# A helical minibinder against a STAS domain protein

The site on this STAS domain-containing protein mixes exposed hydrophobic side chains with small residues and scattered charges. A binder has to cover the nonpolar surface, follow its uneven contour and accommodate the charged groups around it.

Target sequence: MRIDLTQTDVHLVARLSGRMTFADHGLFRKMLDGIRSDGVKSCVFDLAGLDAIDSSGLGMLMLAIEDARKGGWSLTVANAVGPVRQLLQLSRLDQMLKVA

Starting minibinder: SLEEIFERVRRRFGMSDEEMRVLKREARREIREARRRILKGMSEEELGIFFEIVVYYIAGRLMQ

A model of the two together, with the target as the first chain:
């Protein structure tokens, strides 16, 4: 997986591309730590470039939901398509997230 | 099965016996609470996917 970050003031867009699997756990955790330390108030995870996600990747999204709640910043998941969108719906994570 | 999920997650995170004991306790608690509030009407396939996601989430939280 590749993450491209764009921050304007307190708003962050994280563009996730490729395949989100267990191998990406360290990269994803580093991103979450950066959100907390950088004064981010809102974050969009843009999944338009994400081709695949597995249960470990969905678990990482749950970690992000918890971090957002504890840190008082908003999290939106945007542009999920195909199998990734279907998995968000099947797992009910779309009910726990602001989805656009 | 839930035991197969635990074993896969143990191997991927490299968890000790003590870390696994905490994981199993916390995951069983979360799964039990979710069954009461959220999971009514889920198919067996949907439940299996949800349980695996929860186990990975808790393991990720514990292993930082």
């Amino acid at each position: 997986m590749r993450i491209d970050l764009t921050q304007t003031d307190v708003h962050l867009v994280a563009r996730l591309s490729g395949r989100m699997t267990f191998a990406d756990h360290g990269l994803f955790r580093k991103m979450l730590d950066g959100i907390r330390s950088d004064g981010v108030k809102s974050c969009v995870f843009d999944l338009a470039g994400l081709d695949a996600i597995d249960s470990s990747g969905l678990g990482m999204l749950m970690l992000a939901i918890e971090d957002a709640r504890k840190g008082g910043w908003s999290l939106t998941v945007a542009n999920a398509v195909g199998p990734v969108r279907q998995l968000l719906q099947l797992s009910r994570l779309d009910q726990m997230l602001k989805v656009a | 099965s839930l035991e197969e999920i635990f074993e896969r997650v143990r191997r991927r995170f490299g968890m000790s016996d003590e870390e696994m004991r905490v994981l199993k306790r916390e995951a069983r608690r979360e799964i039990r609470e979710a069954r009461r509030r959220i999971l009514k009407g889920m198919s067996e396939e949907e439940l299996g996917i949800f349980f695996e996601i929860v186990v990975y989430y808790i393991a990720g939280r514990l292993m930082q």

All structures and binding effects here come from computed models of the complex, not from measurement. Each mutant is made from, and compared with, the best design so far, called the reference. Mutations always refer to the binder.

## Helices 1 and 2

E30K reverses the charge of a helix 2 glutamate that has no consistent contact with the target. Predicted affinity rises, and the mutant becomes the reference. Lys30 only grazes target Val99 and Ala100, but binder Ile38 now meets target Gln95 and Val99, and binder Phe50 meets target Met96, so the benefit may be indirect.

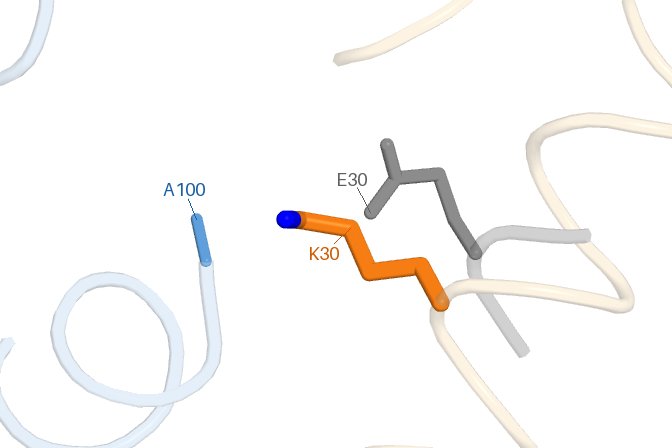
E30K near target Ala100, with the old side chain gray, the new one orange and the target blue. In every panel, a dashed line is a polar contact in that particular model; the text counts only contacts that most of the models share.

F13V shrinks a helix 1 residue whose ring rests against target Phe22. This mutant is expected to be a weaker binder. Val13 still reaches Phe22, but probably covers it less well. The recently gained Ile38 and Phe50 contacts also vanish, although binder Arg12 adds a salt bridge to target Asp54.

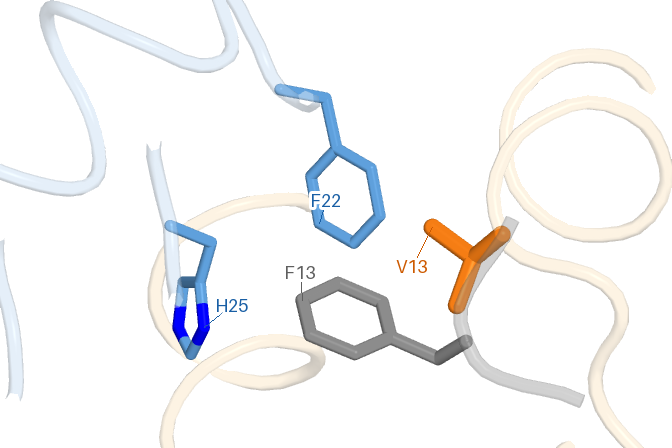
F13V beside target Phe22 and His25.

## The binding face of helix 3

E46Q neutralizes a glutamate lying against target Leu90. Predicted affinity is essentially unchanged, and the reference keeps Glu46. Glutamine preserves the packing and hydrogen-bonds to the Leu90 backbone, suggesting that a similarly shaped polar residue can stand in.

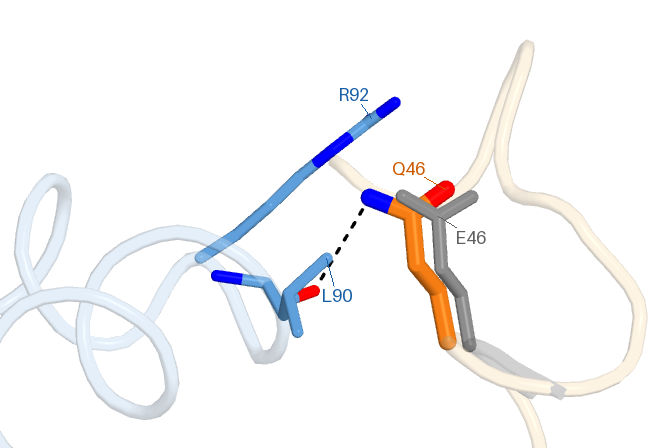
E46Q with target Leu90 and Arg92.

G60R puts a long, charged side chain where glycine just brushes target Leu63. Predicted affinity falls sharply, and no reliable complex emerges. There may be no room for arginine here.

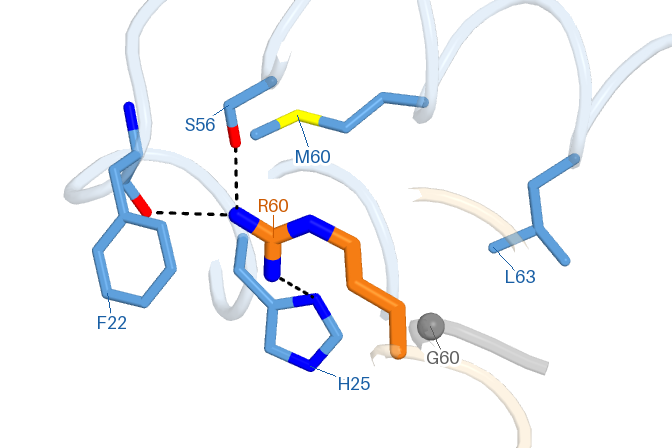
G60R among target Phe22, His25, Ser56, Met60 and Leu63.

A34L and Y56W enlarge a helix 2 alanine touching target Val99 and a helix 3 tyrosine lying over target Ser55 and Ser56. Together they are predicted to boost binding, and both are kept. Trp56 covers the serines and also reaches target Phe22, while Leu34 only skims target Met62 and Met96. The broader ring is a plausible cause, though the two effects cannot be separated.

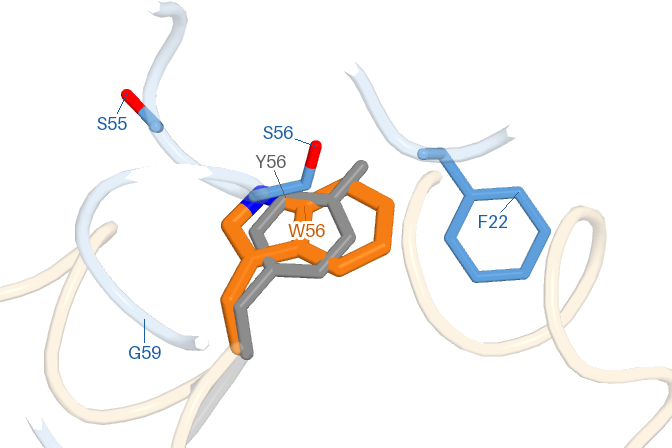
Y56W with target Phe22, Ser55, Ser56 and Gly59.

I53T trims an isoleucine that contacts target Ser55, Leu58, Met62 and Ser91. The mutation is expected to enhance affinity and joins the reference. Thr53 retains only Leu58 and Met62, but binder Leu34 settles against target Met96, and the backbone of binder Gly41 hydrogen-bonds to target Arg92. A smaller residue may let the binder seat more comfortably.

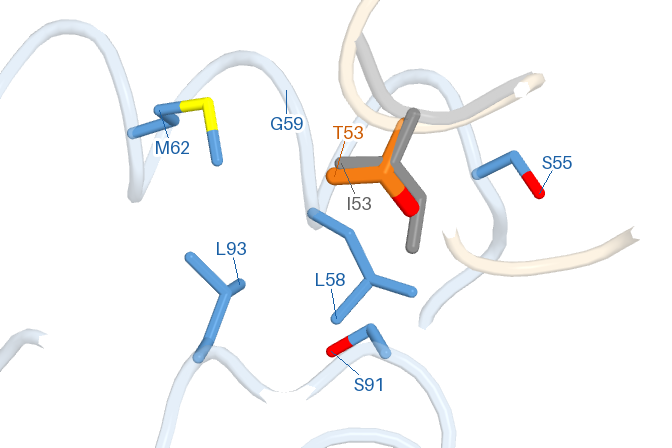
I53T facing target Ser55, Leu58, Met62 and Ser91.

M42L alters a loop methionine resting on target Arg92, while Y57D replaces a ring spanning target Gly59, Met62, Leu63 and Glu66. The pair is expected to reduce affinity greatly, and the binder cannot be placed with confidence. Aspartate beside Glu66 and nonpolar residues looks unfavorable, but M42L may contribute.

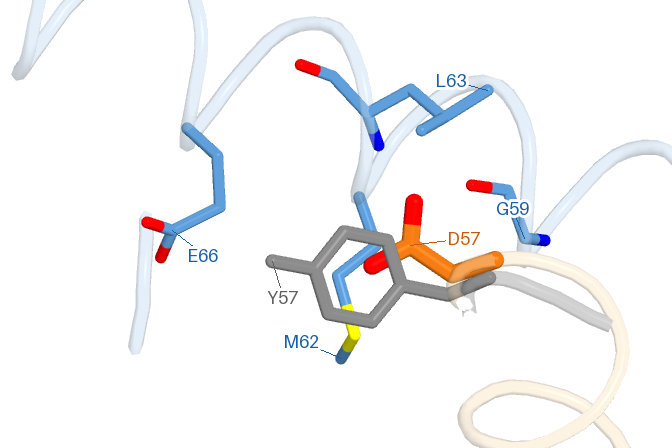
Y57D, laid onto the earlier design's pose, with target Gly59, Met62, Leu63 and Glu66.

R12K, L34H and Y57F change the residues touching target Phe22, Met96 and the patch from Gly59 to Glu66, respectively. Predicted affinity falls. Lys12 and Phe57 keep those partners, but His34 disengages and the binder's Gly41 hydrogen bond is lost. Reduced hydrophobic contact at position 34 is one possible cause.

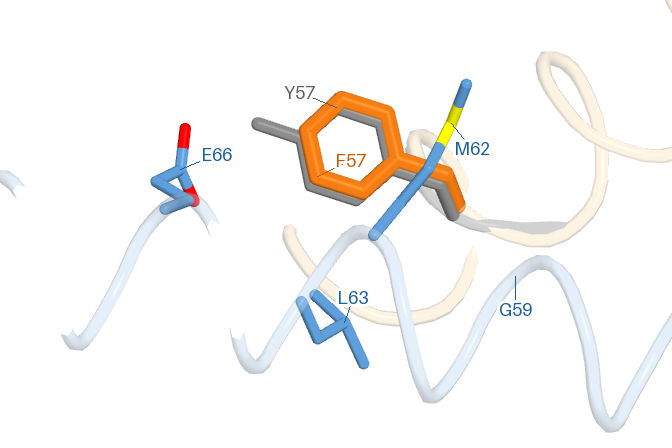
Y57F against target Gly59, Met62, Leu63 and Glu66.

F13Y, L34M and T53I come together, at positions contacting target Phe22 and His25, Met96, and Leu58 and Met62, respectively. The combination is predicted to diminish binding. Tyr13 loses His25, Met34 adds target Met62, and Ile53 adds target Ser55 and Leu93, while the Gly41 hydrogen bond disappears. This fits a preference for threonine at position 53 without isolating it.

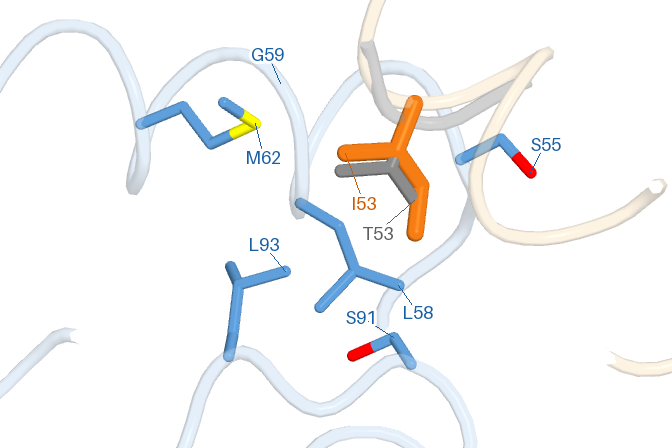
T53I with target Ser55, Leu58, Met62 and Leu93.

## The loop and the charged rim

M42E places an acid where methionine leans on target Arg92. The mutant is expected to be a much weaker binder. Glu42 does form a salt bridge with Arg92, but binder Glu46 loses both its own bridge and its contact with target Leu90, and Gly41 loses its hydrogen bond. The new pairing seems to displace a better arrangement.

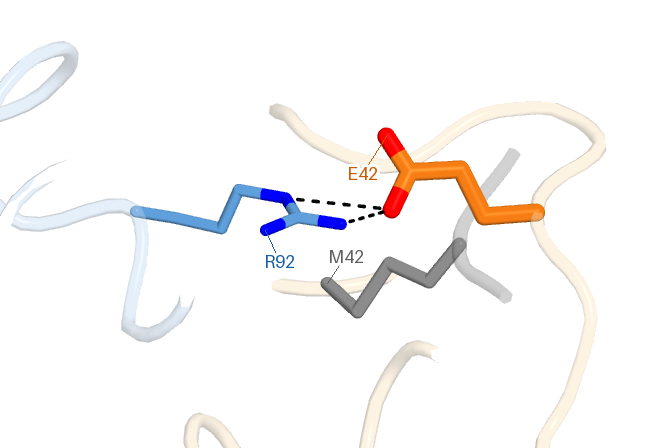
M42E beside target Arg92.

T53I is next paired with R61K. Thr53 touches target Leu58 and Met62, and Arg61 lies on target Leu63, close to the like charge of target Lys70. Predicted affinity falls. Ile53 adds target Ser55, Ser91 and Leu93, and Lys61 forms a salt bridge with target Glu66, so the contacts do not explain the decline.

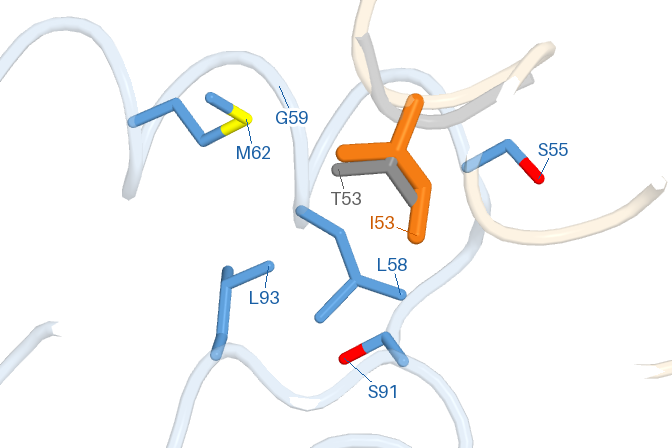
T53I amid target Ser55, Leu58, Met62, Ser91 and Leu93.

R12Y and K40Q replace an arginine resting on target Phe22 and a loop lysine with a backbone hydrogen bond to target Arg92. They are expected to reduce affinity. Tyr12 stays on Phe22, but Gln40 hardly reaches Arg92, and binder Phe13 loses target His25. Either loss could matter.

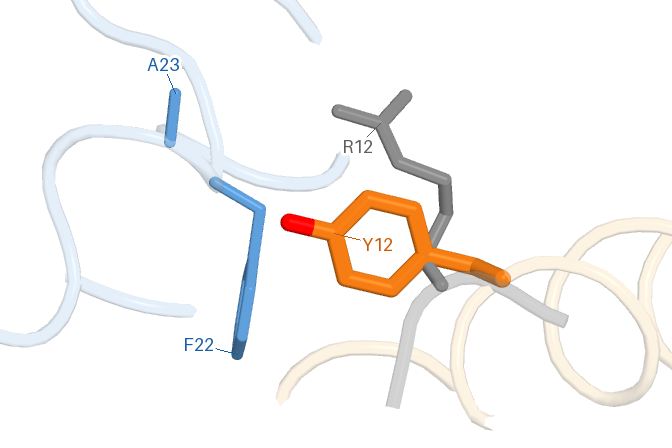
R12Y next to target Phe22 and Ala23.

R12Y and K40E revisit those positions along with E46R, which changes the glutamate that touches target Leu90 and pairs with target Arg92. Predicted affinity falls steeply. Tyr12 and Arg46 maintain their packing, but Arg46 brings positive charge close to Arg92, and the loop's hydrogen bonds to that residue are gone. Repulsion probably contributes.

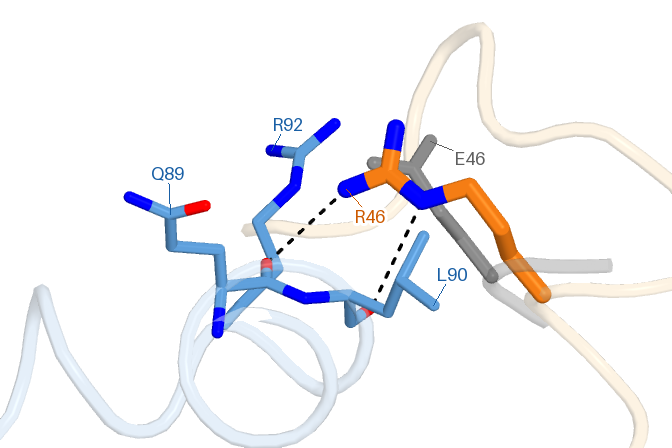
E46R with target Gln89, Leu90 and Arg92.

E45I and E46W make adjacent glutamates hydrophobic. Glu45 only brushes target Leu90, whereas Glu46 engages both Leu90 and Arg92. The result is expected to be a far weaker binder. Trp46 touches Leu90 but cannot form the salt bridge, and Ile45 finds no stable partner. Binder Ile49 loses target Leu90 and Ser91, and the Gly41 hydrogen bond breaks, perhaps because the bulky ring pries this edge open.

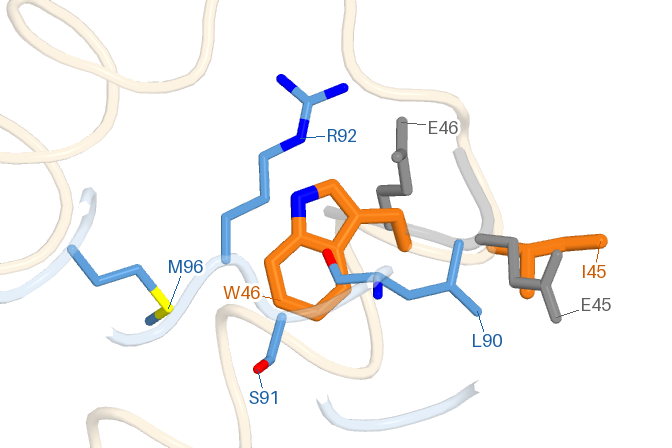
E46W and E45I near target Leu90, Ser91, Arg92 and Met96.

## Along helix 3 and its surroundings

I5Y and L39G alter residues with no lasting target contact, while Y57A removes the ring covering target Gly59, Met62, Leu63 and Glu66. This set is predicted to boost binding, and all three mutations enter the reference. Ala57 keeps Gly59 and Met62, Gly39 grazes target Arg92, and Tyr5 remains unengaged. Binder Lys30 now forms a salt bridge with Glu66, and binder Ile38 takes over from Gly41 in hydrogen-bonding to Arg92. Removing the ring may open a path for Lys30, and glycine may let the loop adjust, but neither is tested alone.

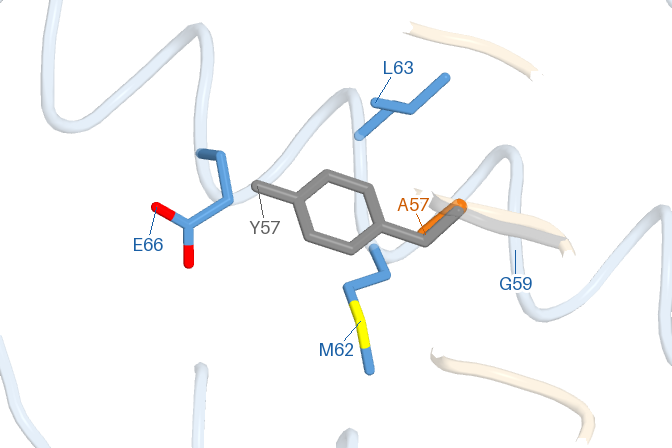
Y57A facing target Gly59, Met62, Leu63 and Glu66.

E45P and E46I replace the glutamates near target Leu90, including the salt bridge partner of target Arg92. Predicted affinity falls drastically, with no dependable binding geometry. Proline could disturb the start of helix 3, and isoleucine offers Arg92 no polar partner.

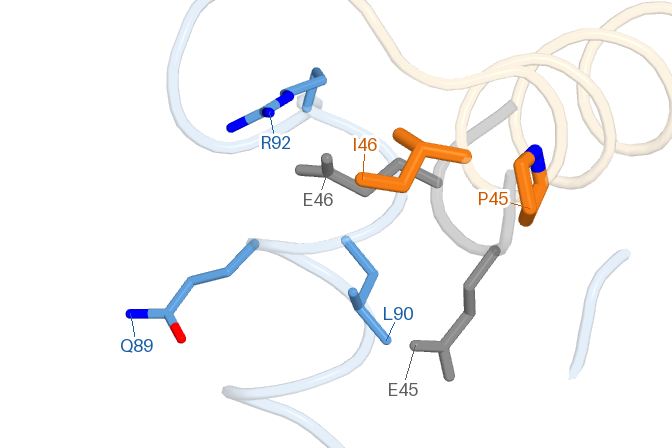
E46I and E45P with target Gln89, Leu90 and Arg92.

W56G removes the indole covering target Phe22, Ser55 and Ser56. It is predicted to diminish binding severely. Gly56 merely brushes target Gly59, binder Glu52 loses its hydrogen bond to Ser55, and binder Lys40 loses its bond to target Arg92. Lost surface coverage is the likely cause, possibly compounded by glycine's poor helix propensity.

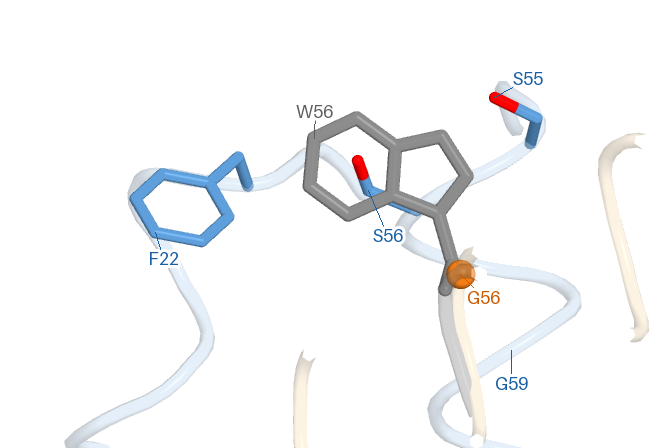
W56G with target Phe22, Ser55, Ser56 and Gly59.

## The whole interface

The best design carries I5Y, E30K, A34L, L39G, I53T, Y56W and Y57A. Its complex is modelled with confidence, and it is expected to be a much stronger binder than the starting design.

Final sequence: SLEEYFERVRRRFGMSDEEMRVLKREARRKIRELRRRIGKGMSEEELGIFFETVVWAIAGRLMQ

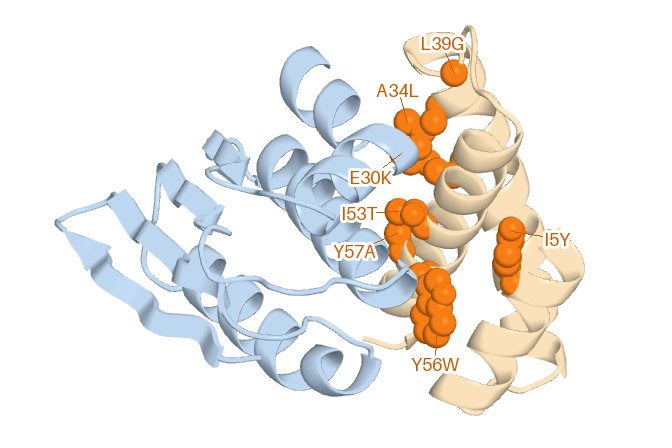
The final complex, with the target pale blue, the binder pale orange and side chains that differ from the start as orange spheres.

The predictions favor an interface carried by helix 3, with a large aromatic at position 56 over target Phe22, Ser55 and Ser56. Beside target Met62, they favor threonine over isoleucine at 53 and accept alanine at 57. Phenylalanine does better than valine at 13, against target Phe22. On helix 2, the best model has Leu34 and Ile38 against target Met96, and Lys30 paired with target Glu66.

Around target Leu90 and Arg92, the favored arrangement combines binder Met42, Ile49 and backbone hydrogen bonds from the loop region with glutamate at 46, where glutamine is also tolerated. The models argue against glutamate at 42, glycine at 56 and arginine at 60. From combined mutations only, they also discourage aspartate at 57 and positive or hydrophobic residues at 46. An added contact or salt bridge need not raise predicted affinity, so each should be weighed against what it displaces.